# Fitting a minibinder to a kinesin light chain

Let's begin with a tryptophan. It sits on a helix of our target, a kinesin light chain from the leotiomyceta fungi, with leucines and charged residues nearby. Facing it is a 68-residue minibinder built from two helices.

Here is the target, possibly one domain of the full protein: METRKKKLGVDHPDTLLSMNNLACTWEEQGKVAEALCLQTECVRRCQHVFKPDHPHFRTILATLEKWEAEHPDVNIALRLENVSLKPGGV

And here is the starting binder: NSEEKRKKLIKELAELDKEFMEIMKEYRYLVSNEEEEDEEIEEEIDEKFEELAFLAKQIEKIMNELNQ

The predicted pose of the binder on its target:
């Protein structure tokens, strides 16, 4: 795998698994928007860390796809918020 | 005393969760405003993600302690 990920130190596989676990916990607590945000970024980072067929990546991606299908209105709202996001904003 | 430890852990978890969400909002802002070829923003994004990852590990550890 490419050395750029190791250069920054942010893409450790155990770290990405911990973030997936947190996202799952938040979804169970009803914090769906937060879970989608976290899982989306987890997937983006996984693309640089895992081979496409790695079991951890497949699980993390499948979870995101499931939640996007279950909560389409939340996903759309998050994309619109990002386009209009205020500096330092809530 | 184990009851006091649980109360302390629950308070710490709430504080970490709040801090995580505040940093997540800043992270999303940076990602949404990332311009191509802006290495400073990319480095800041990576730093915020690492902060989120550290908090996620701490939150998971506390939740595991509470489930014992």
């Amino acid at each position: 795998m490419e050395t750029r990920k190791k250069k920054l130190g942010v893409d450790h596989p155990d770290t990405l698994l911990s973030m997936n676990n947190l996202a799952c916990t938040w979804e169970e607590q009803g914090k769906v928007a937060e879970a989608l945000c976290l899982q989306t970024e987890c997937v983006r980072r996984c693309q640089h860390v895992f081979k496409p067929d790695h079991p951890h990546f497949r699980t993390i991606l499948a979870t995101l796809e499931k939640w996007e299908a279950e909560h389409p209105d939340v996903n759309i709202a998050l994309r619109l918020e990002n386009v209009s996001l205020k500096p330092g904003g809530v | 005393n184990s009851e006091e430890k649980r109360k302390k852990l629950i308070k710490e978890l709430a504080e970490l969760d709040k801090e995580f969400m505040e940093i997540m909002k800043e992270y999303r802002y940076l990602v949404s405003n990332e311009e191509e070829e802006d290495e400073e923003i990319e480095e800041e994004i990576d730093e915020k993600f690492e902060e989120l990852a550290f908090l996620a590990k701490q939150i998971e550890k506390i939740m595991n302690e509470l489930n014992q």

Every structure and every verdict on binding here comes from computation, and none from measurement. Each trial changes the best design so far, which we'll call the template.

## Glu42→Val/Phe49→Tyr/Glu60→Asp/Met63→Leu

This variant is predicted to perform worse than the template, our starting design. It finds no reliable pose, so we can only ask what is disturbed. The binder's Phe49 ordinarily lies against target Val10, Leu16, Met19 and Arg45. Its Glu60 hydrogen-bonds to target Ser18 and Asn21, its Met63 rests on target Thr25, and its Glu42 has no regular partner. An added hydroxyl or a shorter acid might fit poorly, but we can't separate the effects.

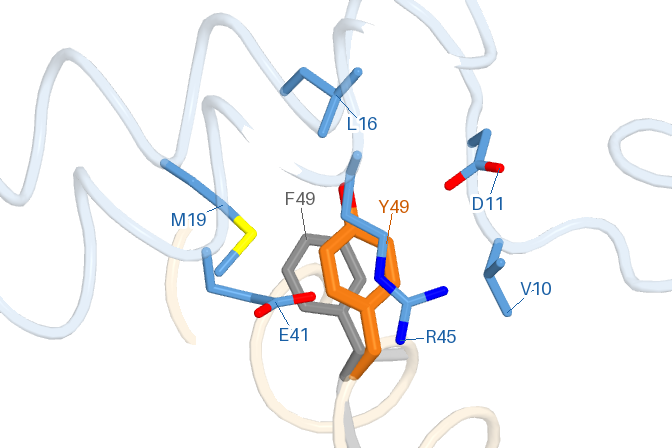
Phe49→Tyr is overlaid on the earlier pose near target Val10, Leu16, Met19 and Arg45, with the old side chain gray, the new one orange and target residues blue. The close-ups each come from a single predicted structure, whose polar contacts are dashed; the text goes by what most predictions agree on, which may be fewer bonds.

## Phe49→Trp

What Phe49→Trp does to predicted binding is strengthen it. The new ring keeps target Val10, Met19 and Arg45, trades Leu16 for Glu41, and hydrogen-bonds to the backbone of Val10. Tryptophan offers a broader face than phenylalanine, plus an NH donor, and both probably help. We carry it forward.

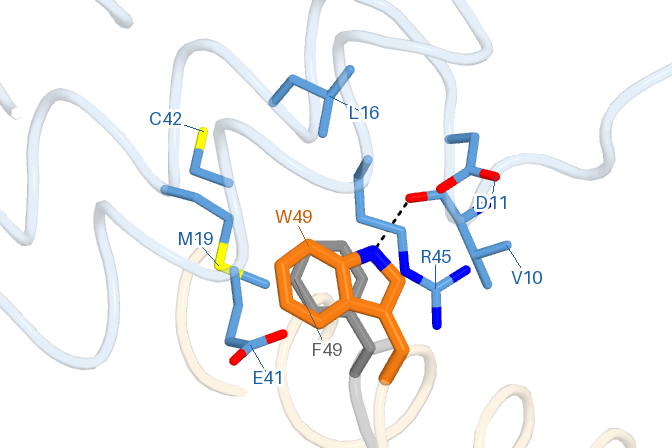
Phe49→Trp is shown with target Val10, Met19, Glu41 and Arg45.

## Asp17→Asn/Val31→Thr/Leu52→Phe

Here, predicted affinity is diminished versus the template. The binder's Asn17 hydrogen-bonds to our tryptophan, target Trp26, but as a neutral amide it gives up the aspartate's salt bridge to target Lys31. Binder Thr31 only grazes target Arg44, as valine did, while Phe52 settles against target Met19. The lost charge is a plausible cause, though it isn't isolated.

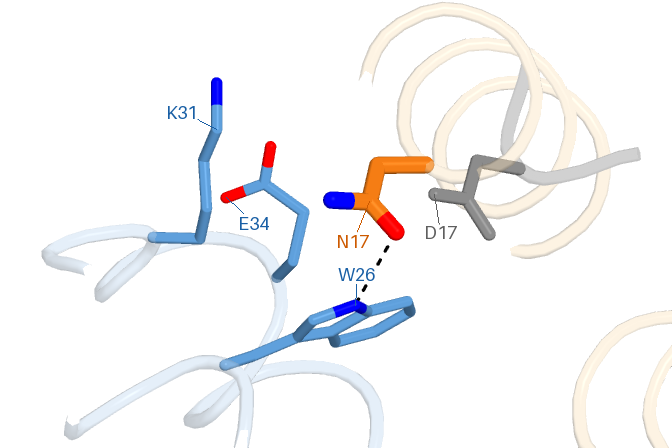
Asp17→Asn is shown beside target Trp26, Lys31 and Glu34.

## Asp17→Glu/Glu60→Gln

For this pair, predicted affinity rises sharply. Binder Glu17 keeps the salt bridge to target Lys31 and the packing on Trp26, and also hydrogen-bonds to that ring. Its extra methylene may let it serve both partners comfortably. Binder Gln60 loses the hydrogen bond to target Ser18 and just brushes Asn21 and Leu22, but shedding a charge could matter too. Both substitutions enter the template.

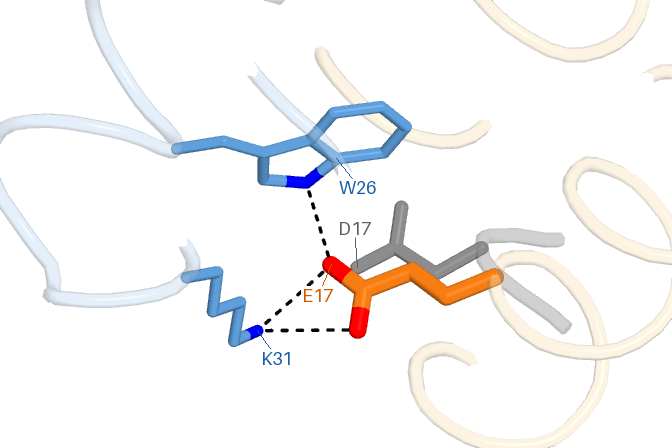
Asp17→Glu is shown with target Trp26 and Lys31.

## Ser32→Ala

With Ser32→Ala, the binder is expected to grip the target about the same. In the template, the serine makes only a glancing contact with target Asn82, and alanine has no lasting contact at all. The hydroxyl seems dispensable, and the template stays.

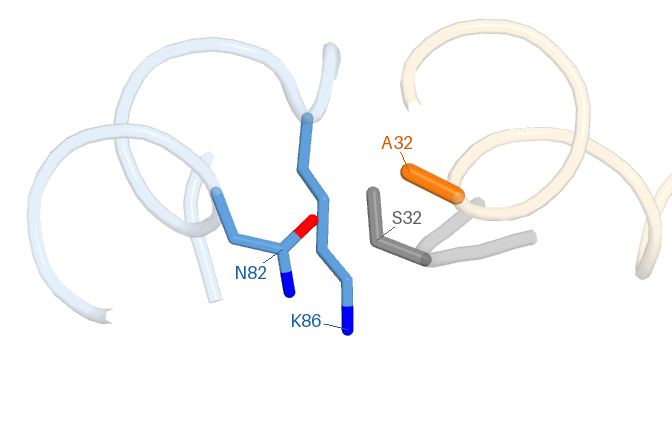
Ser32→Ala is shown near target Asn82 and Lys86.

## Glu17→Gly/Glu39→Lys/Asp46→Arg/Met63→Ile

This variant is predicted to perform far worse than the template. Glycine at binder position 17 gives up the bonds to target Trp26 and Lys31, leaving only a faint touch on the ring. Binder Arg46 forfeits the salt bridge to target Arg45, and Ile63 keeps target Thr25 but loses Leu22. Binder position 39 makes no steady contact either way. Removing the acids that face positive target residues probably explains much of the drop.

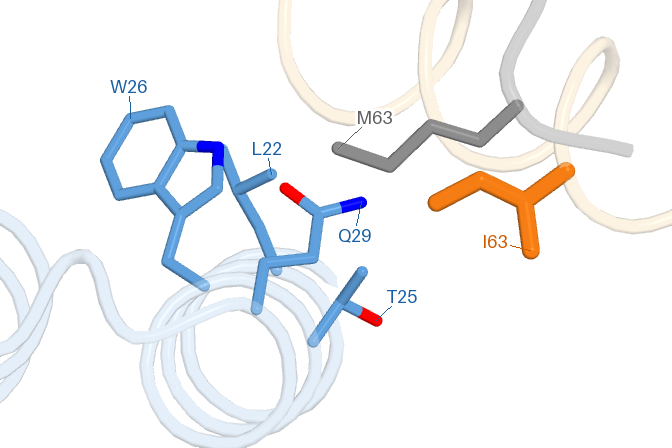
Met63→Ile is shown with target Leu22, Thr25, Trp26 and Gln29.

## Met21→Arg/Tyr29→Val/Trp49→His

These substitutions greatly weaken predicted binding, and no dependable pose emerges. In the template, Met21 lies against target Trp26, Glu34 and Cys37, while Tyr29 only skims target Asn82. Histidine at binder position 49 is smaller and more polar than tryptophan, so it may cover the patch around target Val10 and Met19 poorly. The arginine or valine could share the blame.

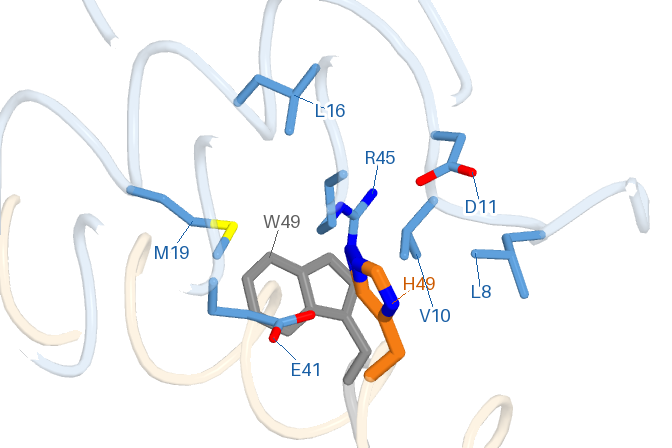
Trp49→His is shown near target Val10, Leu16, Met19, Glu41 and Arg45.

## Lys25→Met/Arg28→Met/Val31→Ile/Glu50→Leu

Modelled affinity is diminished with this set. The binder's Arg28 packs against target Cys37, forms a salt bridge with Glu41 and hydrogen-bonds to the backbone of Leu78. Methionine can supply neither polar interaction and rests on target Leu80 instead, which I suspect is the main cost. Binder Ile31 and Leu50 retain target Arg44 and Val10, respectively, and Met25 loses a marginal touch on target Glu81.

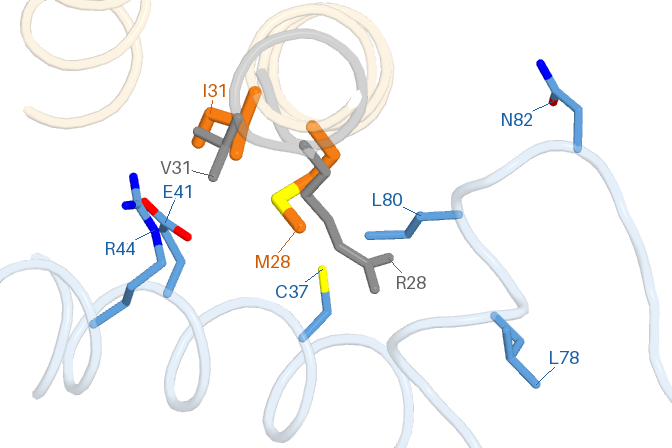
Arg28→Met and Val31→Ile are shown among target Cys37, Glu41, Arg44, Leu78, Leu80 and Asn82.

## Ser32→Ala/Lys48→Leu/Ala56→Val

For this variant, predicted affinity rises. Alanine at binder position 56 scarcely reaches target Met19 and Leu22, whereas valine packs against both, and against Ser18. Binder Leu48 makes no steady contact, and Ser32→Ala was neutral alone. My inference is that valine fills a small, largely hydrophobic gap, though the leucine may contribute indirectly. All three are carried forward.

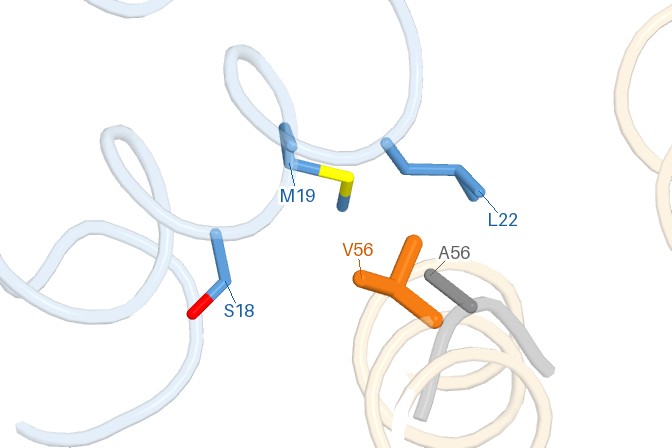
Ala56→Val is shown against target Ser18, Met19 and Leu22.

## Met24→Leu

With Met24→Leu, the modelled grip is about the same. Leucine keeps the methionine's contacts with target Leu38 and Glu41 and adds Cys37, which binder Met21 lets go. One medium-sized hydrophobic side chain apparently stands in for another, and we keep the template.

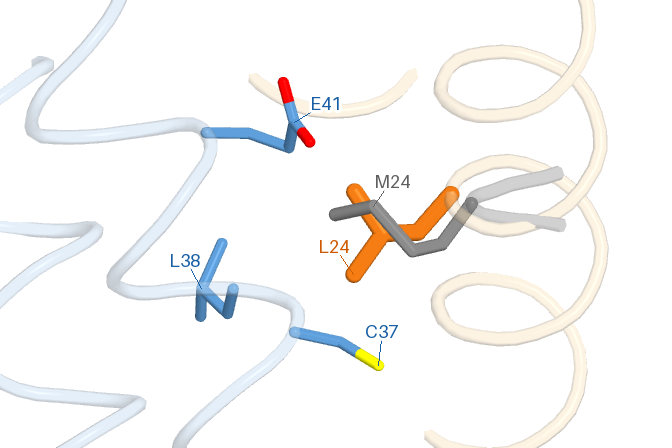
Met24→Leu is shown with target Cys37, Leu38 and Glu41.

## Arg28→His/Asn33→Trp/Leu52→Trp

This variant is predicted to perform far worse, and its pose shifts. Binder His28 retains none of the arginine's contacts with target Cys37, Glu41, Leu78 and Asn82, and Trp33 loses the asparagine's contact with target Leu85. Binder Trp52 now lies on target Leu38 and Glu41, away from Met19. A lost anchor, added bulk or both may be moving the binder.

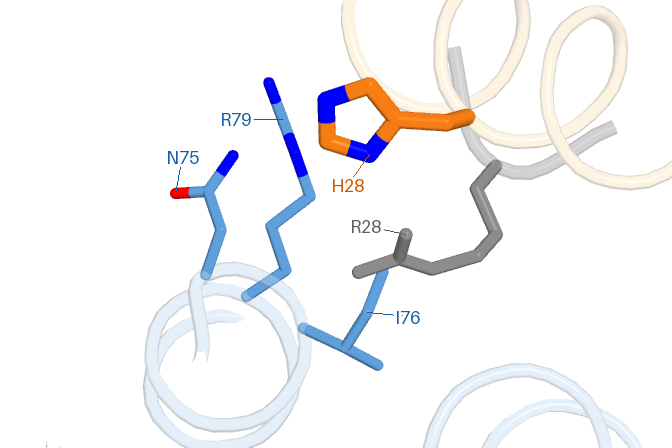
Arg28→His is shown near target Asn75, Ile76 and Arg79, with the old binder overlaid on the new pose.

## Glu34→Gln/Glu42→Asp

What this pair does to predicted binding is leave it as is. Neither the binder's loop position 34 nor its helical position 42 holds on to the target, before or after, so the result is unsurprising. The template is unchanged.

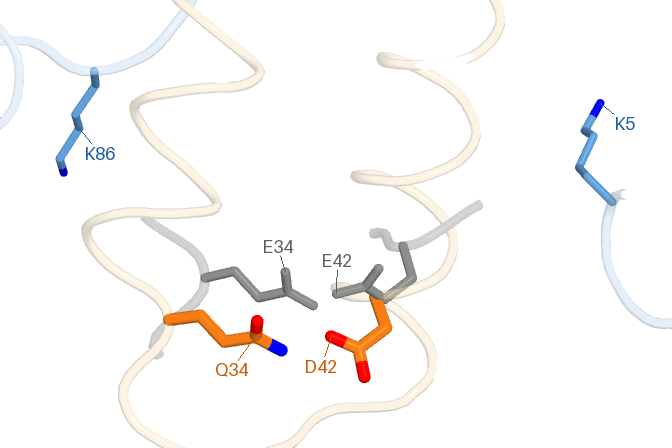
Glu34→Gln and Glu42→Asp are shown with target Lys5 and Lys86.

## Lys25→Ser/Ile45→Met/Glu50→Ala/Asn64→Arg

Here, predicted affinity is improved over the template. Binder positions 25 and 64 have no steady partner before or after. Binder Met45 loses a light touch on target Arg45, and Ala50 merely grazes target Val10, where glutamate packed. The contacts don't explain this gain. All four substitutions join the template.

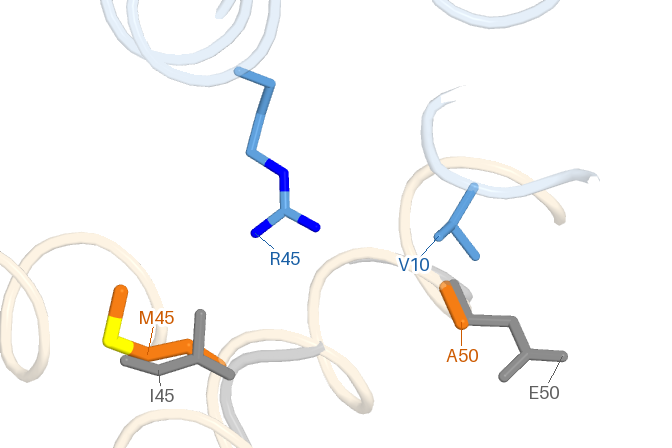
Glu50→Ala and Ile45→Met are shown near target Val10 and Arg45.

## Ser2→Asn/Met24→Leu/Met63→Tyr/Glu65→Gln

For this set, computed affinity stays level. Binder Tyr63 keeps target Thr25 and exchanges packing on Leu22 for a hydrogen bond to Gln29, perhaps an even trade. Binder Leu24 has the same partners as methionine, and positions 2 and 65 make no lasting contact. We carry nothing forward.

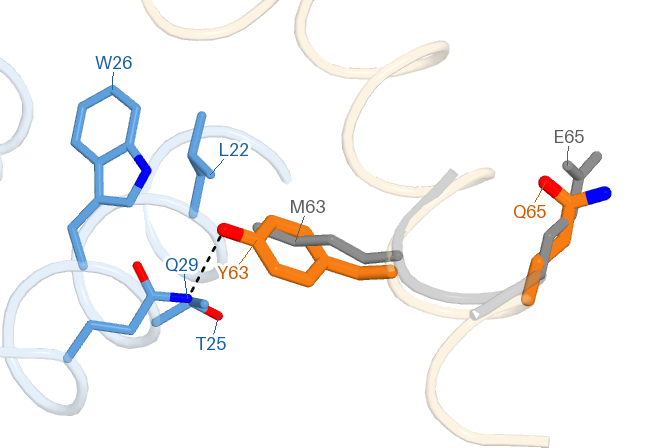
Met63→Tyr and Glu65→Gln are shown with target Leu22, Thr25, Trp26 and Gln29.

## Glu17→Phe/Arg28→His/Val31→Trp/Val56→Phe

With these substitutions, the binder is expected to grip far worse, and it has no trustworthy pose. We lose the acid that engages target Trp26 and Lys31, and the arginine that reaches target Leu78 and Asn82. Large rings also replace the valines resting on target Arg44 and on Ser18, Met19 and Leu22. Lost polar bonds and crowding are both plausible causes.

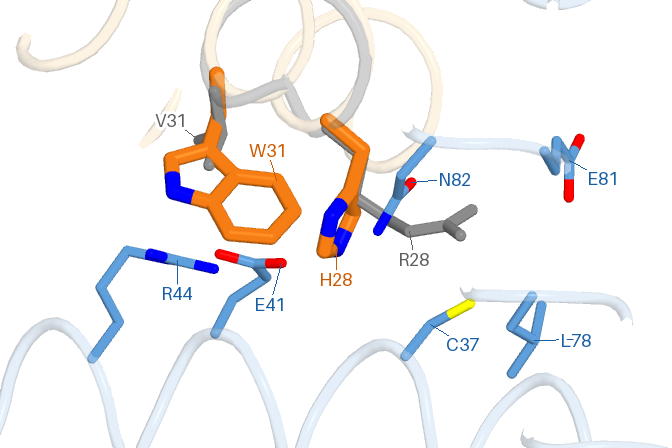
Arg28→His and Val31→Trp are overlaid on the earlier pose near target Cys37, Glu41, Arg44, Leu78 and Asn82.

## Met21→Gly

The Met21→Gly variant is predicted to perform on par with the template. That may surprise you, because the methionine's packing on target Trp26, Glu34 and Cys37 disappears, as does binder Arg28's bond to the target's Leu78 backbone. A visible contact need not be an essential one. The template stays.

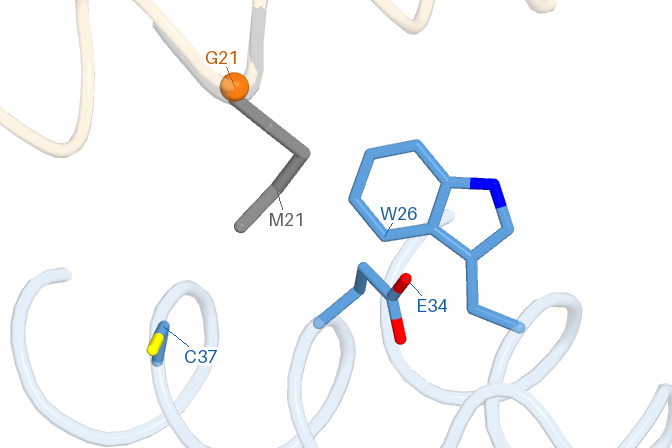
Met21→Gly is shown beside target Trp26, Glu34 and Cys37.

## Met24→Leu/Val31→Tyr

This pair leaves predicted binding where it was. Binder Leu24 again covers target Cys37, Leu38 and Glu41, and Tyr31 lies against target Arg44, as valine did. There appears to be room for a ring here, but no clear benefit, so we retain the template.

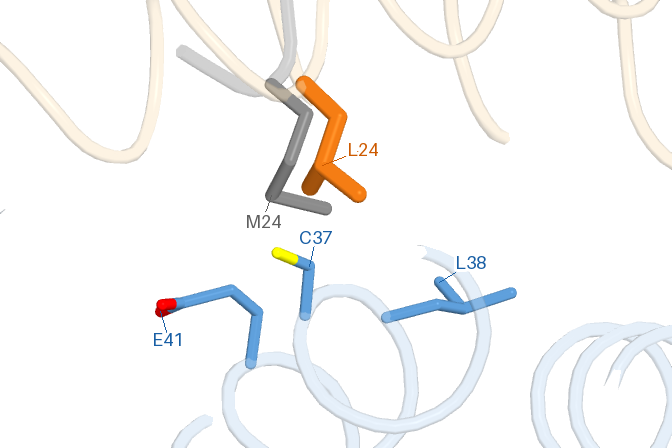
Met24→Leu is shown against target Cys37, Leu38 and Glu41.

## What this target wants

Our best design carries Asp17→Glu/Lys25→Ser/Ser32→Ala/Ile45→Met/Lys48→Leu/Phe49→Trp/Glu50→Ala/Ala56→Val/Glu60→Gln/Asn64→Arg. It is predicted to bind far better than the start, with a confidently modelled interface.

Its sequence is: NSEEKRKKLIKELAELEKEFMEIMSEYRYLVANEEEEDEEIEEEMDELWAELAFLVKQIQKIMRELNQ

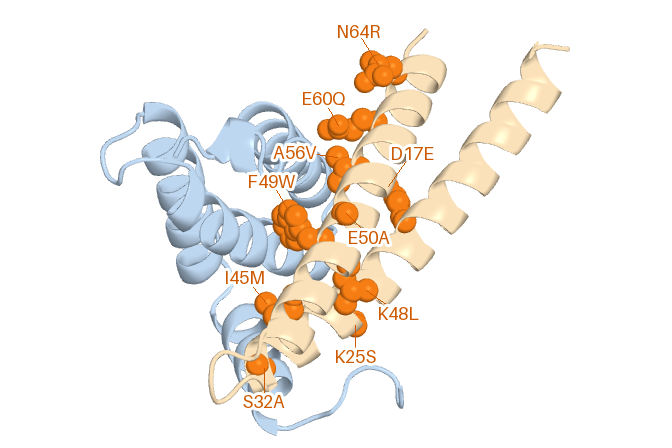
The whole final complex shows the target in pale blue and the binder in pale orange, with side chains that differ from the start as orange spheres.

On the binder's first helix, the predictions favor glutamate at position 17, facing target Trp26 and Lys31, and arginine at 28, reaching target Glu41, Leu78 and Asn82. Between them, binder Phe20 and a methionine or leucine at 24 cover target Leu38.

On the second helix, they favor tryptophan at 49, against target Val10 and Met19, which is the one gain traced to a single substitution. With less certainty, they favor an acid at 46 for target Lys7 and Arg45, valine at 56 against target Met19 and Leu22, and glutamine at 60 beside target Ser18.

Binder positions 21 and 32 tolerate smaller side chains, and 31 and 63 accept tyrosine. The predictions discourage removing the charges at binder positions 17, 28 and 46, shrinking the ring at 49, or adding several bulky rings at once. Those warnings all come from combined substitutions, so treat each as an inference.